User: This site on SecB, a preprotein translocase subunit from Thermotogae, mixes acidic side chains, hydrophobic patches and exposed backbone. How can a nanobody satisfy all three?

Target: MSVSLDLDDPELEYRRADNGCLLGLLSLSVKVRGRSGRKIALKLDATIKGRFEAPENMEDKTFEDFCMISGTATLIPLLRATIISFTSQAGMNPPIRIPLINVPQSLSKTTLSEKREKNRE

Starting nanobody: QVQLVESGGGLVQAGGSLRLSCAASGYTLFYAPMGWYRQAPGKERELVAGIKYISRSTYYADSVKGRFTISRDNAKNTVYLQMNSLKPEDTAVYYCAAESKSRGRTTYWGQGTQVTVSS

Predicted structure:
Amino acid sequence: MSVSLDLDDPELEYRRADNGCLLGLLSLSVKVRGRSGRKIALKLDATIKGRFEAPENMEDKTFEDFCMISGTATLIPLLRATIISFTSQAGMNPPIRIPLINVPQSLSKTTLSEKREKNRE
Amino acid sequence: QVQLVESGGGLVQAGGSLRLSCAASGYTLFYAPMGWYRQAPGKERELVAGIKYISRSTYYADSVKGRFTISRDNAKNTVYLQMNSLKPEDTAVYYCAAESKSRGRTTYWGQGTQVTVSS
Repeated sequence: MSVSLDLDDPELEYRRADNGCLLGLLSLSVKVRGRSGRKIALKLDATIKGRFEAPENMEDKTFEDFCMISGTATLIPLLRATIISFTSQAGMNPPIRIPLINVPQSLSKTTLSEKREKNRE
Repeated sequence: QVQLVESGGGLVQAGGSLRLSCAASGYTLFYAPMGWYRQAPGKERELVAGIKYISRSTYYADSVKGRFTISRDNAKNTVYLQMNSLKPEDTAVYYCAAESKSRGRTTYWGQGTQVTVSS
């Protein structure tokens, strides 16, 4: 069975509430398709949503960046776990998983560890 | 604020190669899908190639498949279009585009770079 996984880039809707606080809703979606020959053997569409809040003294652009970068980094592992769980329960071995994804840090120059080429036991 | 800067266009003989670059600035374009469109005189702007940020899934127009390759360097928020085996019908203004999915959906466009393929 061949498998395709298409993880969409995140979508953010946010607003400043009347009390000045920032409210954001971040959505992350994935489509998984498994094919056996010409037949679709697996069709999975999933969306995870996260709510984020910030105090009134945060600038709109800072909140937007926080949600798009740190918010996405928070949601990816949760969505990954959901896909693993669902495909395992469907009898797939190994289960399907969203691969590791580097988080962009160009604004702060924060660097993820480059030791991802570790040995596994 | 949000800005797309293209480079790499020019004049090239048929069969030649060019590499276009597009640097995106503005943090609202993090995670944005990006791509290249082209418009020849008297024709509608058409999608040439696109690439997603996270999955790096790529899309190509049938007319360029196998000849053009899109890639991106997410650390630099820059997208590249390697154009090989160029044909006169590839002559067009090439536009970089990015789709912001923050606060609704907005497509941002570069100013365009001319690609001319002589026979």

Expert: It has to complement the charges and cover the nonpolar surface without stranding hydrogen-bonding groups. All structures and outcomes here are computed predictions, untested by experiment. Numbering is sequential along each chain, not an antibody scheme.

User: What does I54V in CDR2 do?

Expert: Predicted affinity decreases. Binder I54 rests against target L7 and I101 and makes a backbone hydrogen bond to D9. With valine, no reliable pose emerges, so the starting design may need that extra carbon.

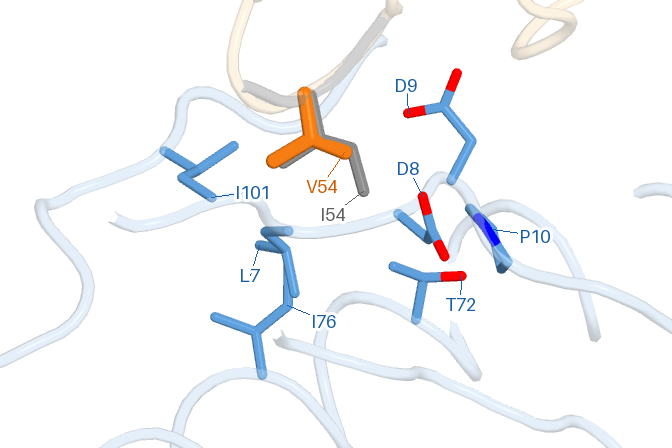
I54V overlaid on the earlier pose near target L7, D9 and I101, with the old side chain gray, the new one orange and target residues blue. Throughout, dashed lines are the polar contacts of just the one model drawn; only those that persist from model to model count as bonds in the text.

User: And F30R in CDR1?

Expert: Predicted affinity holds level, so the start remains the running best. Phenylalanine touches target I69, P104, S106 and L107, while arginine finds no steady partner. The pose shifts and binder Y31 gains a hydrogen bond to target D65, perhaps offsetting the loss.

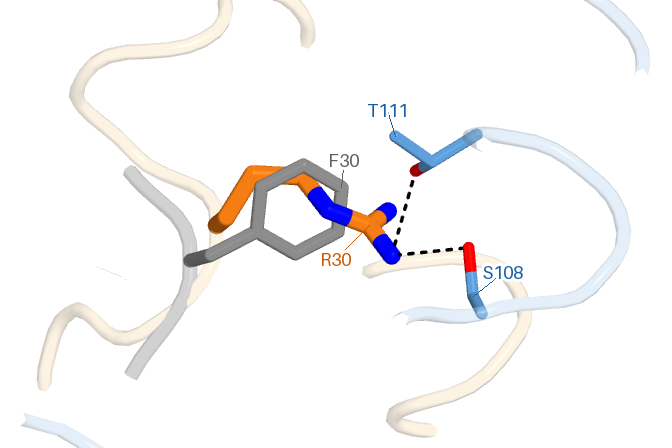
F30R near target S108 and T111, with the old binder overlaid on the new pose.

User: What about Y31H next door?

Expert: It underperforms in silico. Tyrosine contacts target P10, M68, I69, T72 and P104 and hydrogen-bonds to the I69 backbone. Histidine leaves the pose uncertain, plausibly because its smaller, more polar ring covers this patch poorly.

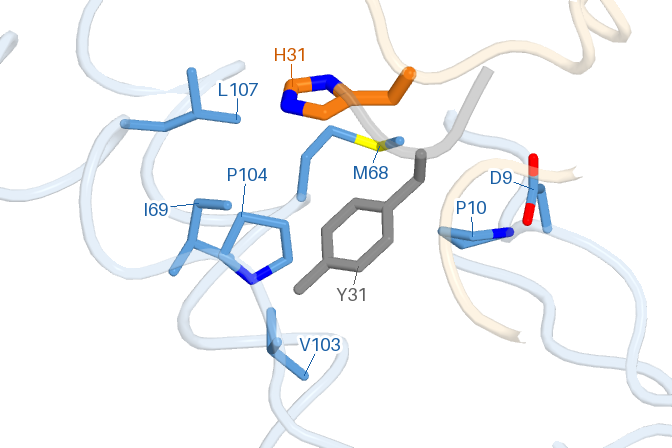
Y31H with target P10, M68, I69 and P104.

User: How does Y53I in CDR2 fare?

Expert: The modelled interaction gets weaker. Tyrosine lies against target P104 while its backbone bonds to D9. Isoleucine is also hydrophobic, but branched where the ring is flat, and it yields no dependable placement.

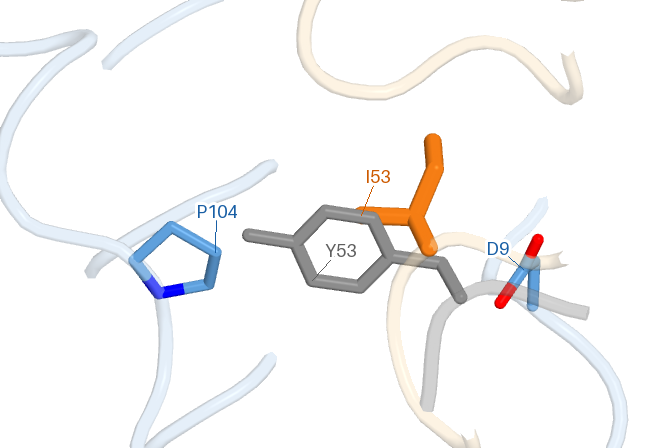
Y53I beside target D9 and P104.

User: And a charge there, Y53R?

Expert: That too is predicted to bind more weakly, again without a trustworthy pose. Losing the ring's contact with target P104 may matter in this starting design, though no new contacts are available to check that.

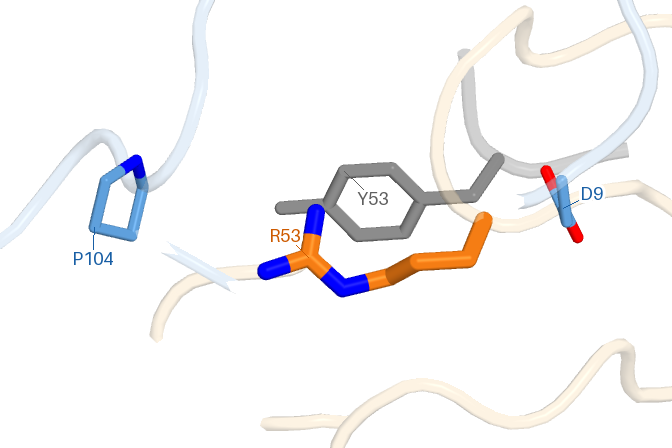
Y53R beside target D9 and P104.

User: What happens with K101R in CDR3?

Expert: It is predicted to bind more tightly and becomes the running best. Lysine forms a salt bridge with target E11. Arginine pairs with D8 instead and hydrogen-bonds to the D9 backbone, keeping the main-chain bond to L12. Its broad guanidinium group probably suits a loop offering both carboxylate and carbonyl partners. Binder Y31 also gains a hydrogen bond to target D65.

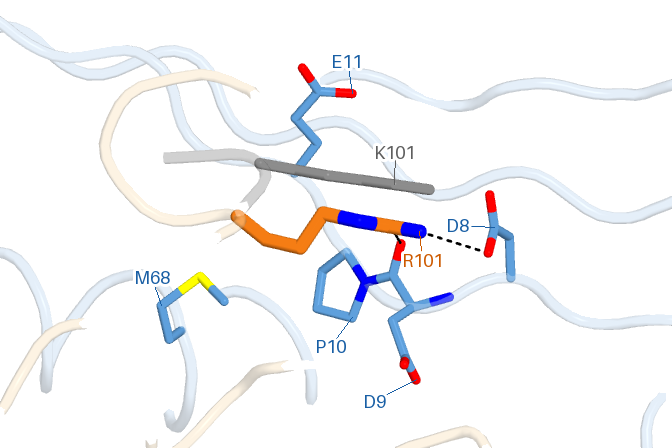
K101R with target D8, D9 and E11.

User: What does F30R do on that background?

Expert: Now it is expected to enhance affinity, and it joins K101R in the running best. Here phenylalanine touches only target L107, and arginine replaces that contact with a salt bridge to D65. The edit seems to pay when there is little packing to lose and an acid within reach.

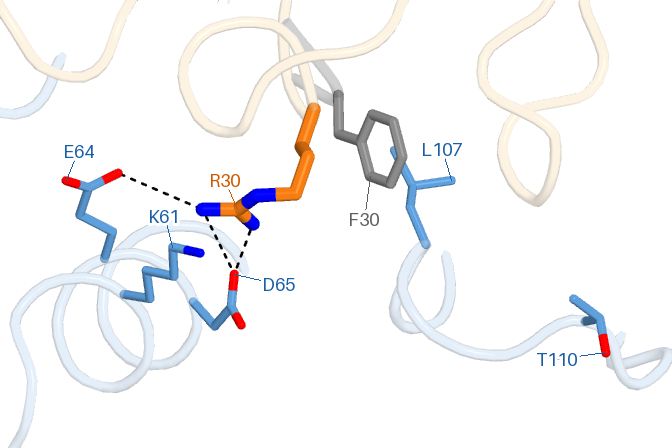
F30R with target D65 and L107.

User: How about S102Y in CDR3?

Expert: Predicted affinity falls, so serine stays. It touches target L12 and hydrogen-bonds to E64. Tyrosine contacts L12, E64 and M68, but that hydrogen bond disappears, as does the salt bridge from binder R103 to target E64. The added surface apparently does not repay the cost.

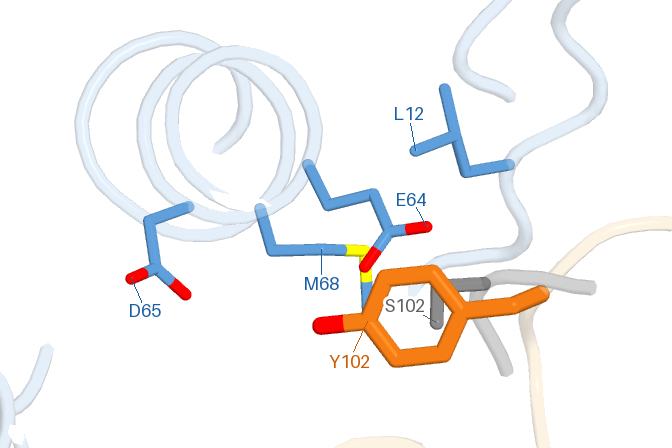
S102Y among target L12, E64 and M68.

User: And S102I?

Expert: This outperforms the running best in silico and is carried forward. Isoleucine nestles among target L12, Y14, E64 and M68, and binder G104 gains a backbone hydrogen bond to target E13. It gives up the same polar links as tyrosine, so the difference probably lies in how a compact branched chain fits between strand and helix.

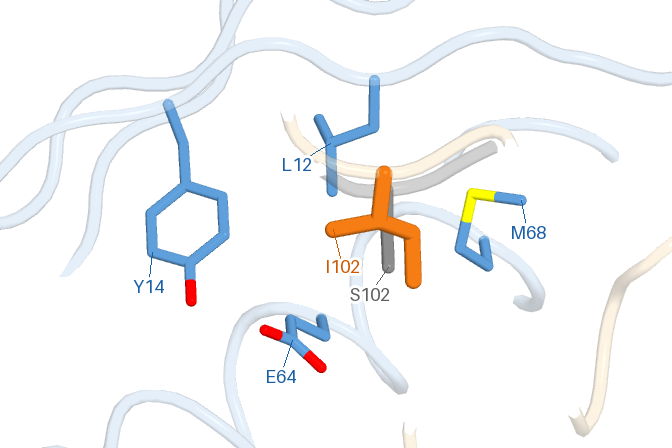
S102I among target L12, Y14, E64 and M68.

User: What does G104L do in the same loop?

Expert: It is expected to reduce affinity. Glycine's backbone bond to target E13 is lost, and leucine makes no lasting contact. A new salt bridge from binder R103 to target D60 does not rescue it. The loop may need glycine's conformational freedom.

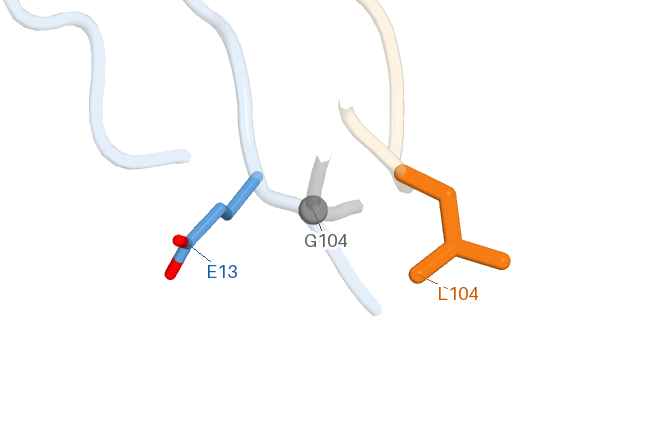
G104L near target E13.

User: What about S55T in CDR2?

Expert: The modelled interaction is essentially unchanged, and serine stays. It only grazes target L7 and D9. Threonine sits against L7, but that seems too little to matter.

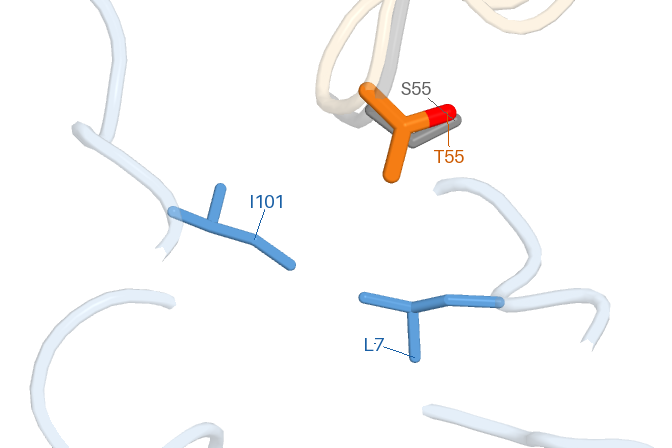
S55T near target L7 and I101.

User: And a larger ring, Y53W?

Expert: It performs about equally in silico and is not kept. Tryptophan preserves the backbone bond to target D9 and trades P104 for P10 and M68. Binder I54 also gains contacts with target L7, D9 and I76, yet the extra contacts bring no predicted benefit.

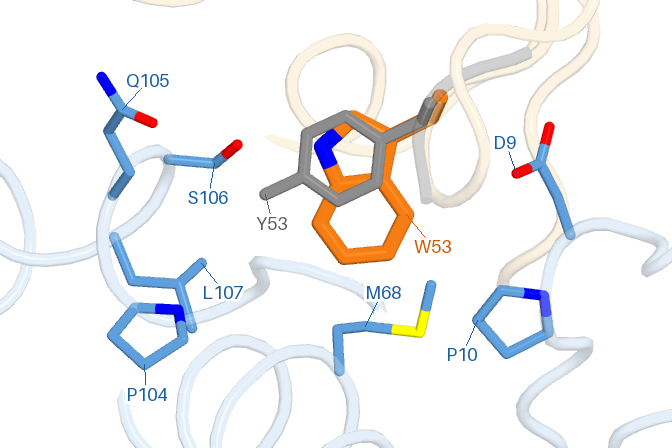
Y53W with target D9, P10, M68 and P104.

User: How does I54V fare in the current design?

Expert: This time predicted affinity is about the same, and isoleucine remains. Both residues touch target P10 and T72 and keep the backbone bond to D9. Isoleucine now has different partners than at the start, which may make its extra carbon dispensable.

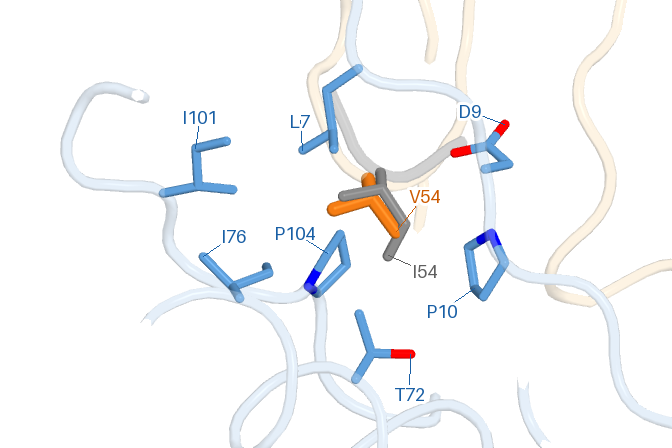
I54V with target D9, P10 and T72.

User: What about K52I, also in CDR2?

Expert: The variant is predicted to bind more weakly. Lysine makes a salt bridge with target D6 and a hydrogen bond to the L7 backbone. Isoleucine can do neither and merely brushes L7 and D9. The pose shifts, suggesting that lysine helps hold the loop in place.

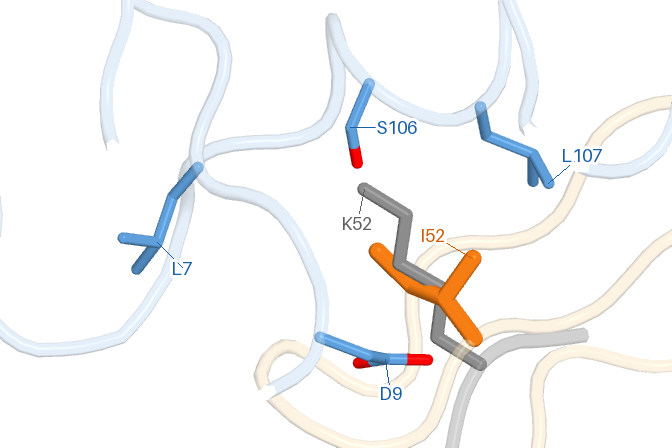
K52I near target L7 and D9, with the old binder overlaid on the new pose.

User: And R105K in CDR3?

Expert: Predicted affinity hardly moves, so arginine stays. It forms salt bridges with target D8 and E11, whereas lysine keeps only E11. That may suffice because the running best already pairs binder R101 with target D8.

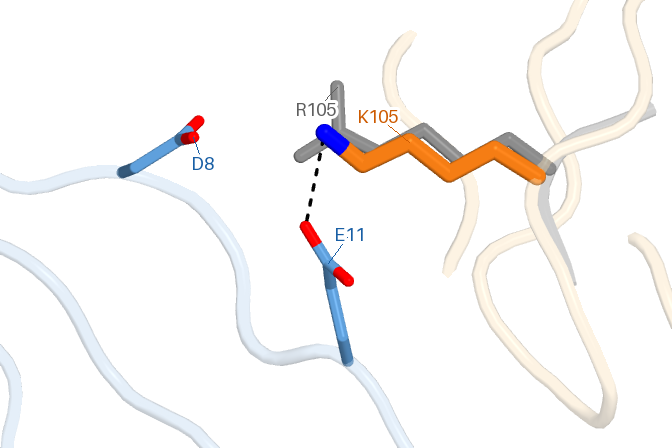
R105K with target D8 and E11.

User: What if Y53A removes the ring altogether?

Expert: It is expected to bind about as well and is not adopted. The contact with target P104 goes, but the backbone bond to D9 survives. The ring thus looks optional in this design. Isoleucine and arginine were tried only in the starting design, so their losses could reflect either background or side chain.

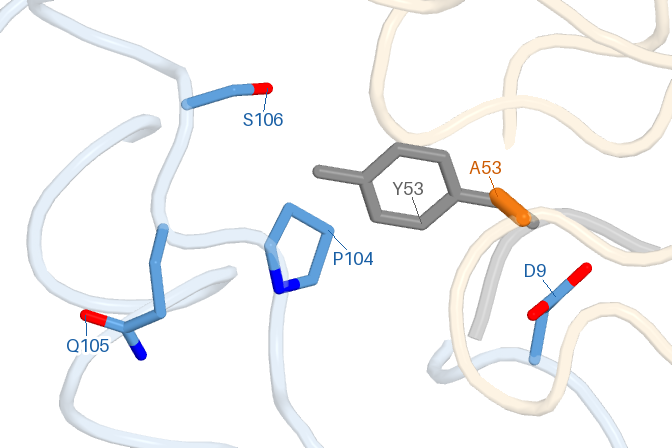
Y53A near target D9 and P104.

User: What does I54P do?

Expert: The modelled interaction gets far weaker, with no credible pose. Isoleucine touches target P10 and T72 and bonds to D9 through its backbone. Proline lacks an amide hydrogen and restricts the chain, so it probably disrupts that bond, which valine preserves in this design.

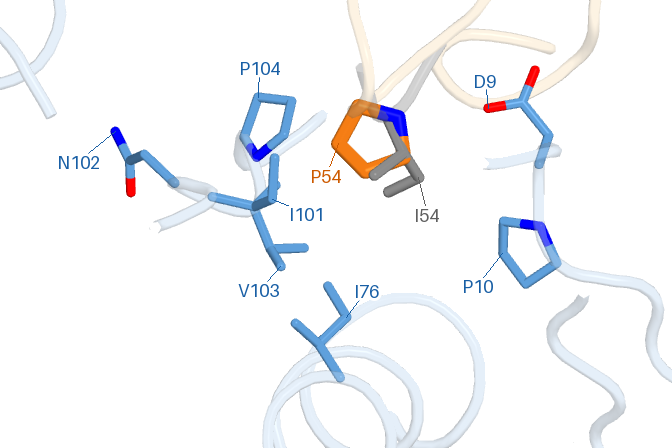
I54P overlaid on the earlier pose near target D9, P10 and I76.

User: And Y27F in CDR1?

Expert: There is no clear change in predicted affinity, and tyrosine stays. Phenylalanine still lies against target K61 and D65 and adds E64, but cannot hydrogen-bond to D65. Binder K52 also loses its bond to the target L7 backbone. Neither bond seems essential here.

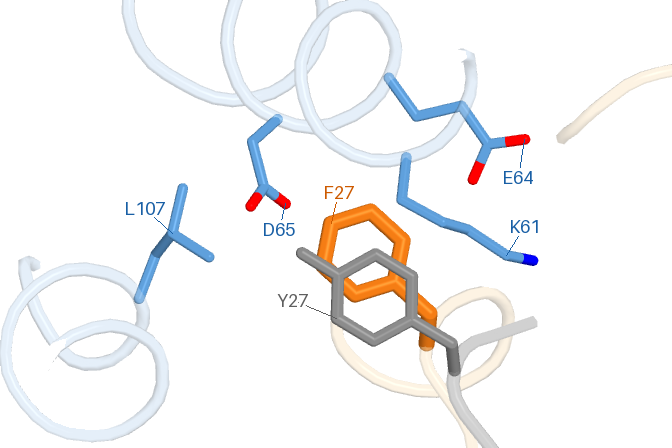
Y27F with target K61, E64 and D65.

User: Which design comes out best overall?

Expert: The one carrying K101R, F30R and S102I. It is predicted to bind far more tightly than the start, with a confidently modelled interface.

Final nanobody: QVQLVESGGGLVQAGGSLRLSCAASGYTLRYAPMGWYRQAPGKERELVAGIKYISRSTYYADSVKGRFTISRDNAKNTVYLQMNSLKPEDTAVYYCAAESRIRGRTTYWGQGTQVTVSS

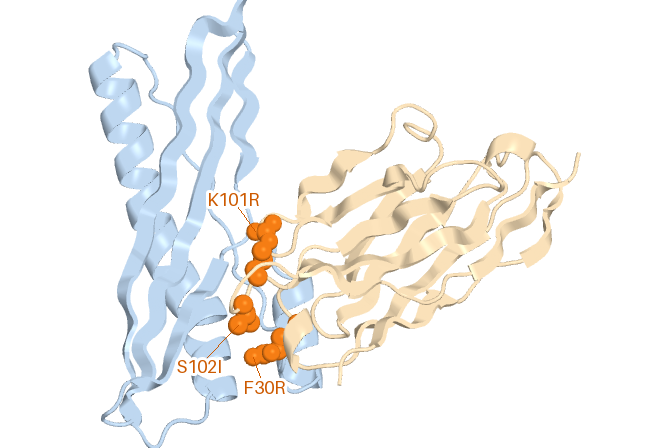
The final complex, with the target pale blue, the binder pale orange and side chains that differ from the start as orange spheres.

User: So what does this target want from a binder?

Expert: The predictions favor positive charges placed against particular acids: binder K52 at target D6, R101 at D8, and R30 at D65 once R101 is present. At binder position 105, either lysine or arginine serves target E11.

They also favor a branched hydrophobic residue at binder position 102, among target L12, Y14 and M68, and tyrosine over histidine at position 31 against the helix, though that was compared only in the starting design. Backbone bonds matter too: binder positions 53 and 54 meet target D9, 101 and 103 meet L12, and G104 meets E13.

In the improved design, binder positions 27, 53 and 55 tolerate the alternatives tried, as position 54 does valine. The predictions argue against proline at 54, leucine at 104, tyrosine at 102 and isoleucine in place of K52. Added contacts alone are a poor guide, and an edit's predicted effect can change with the rest of the binder.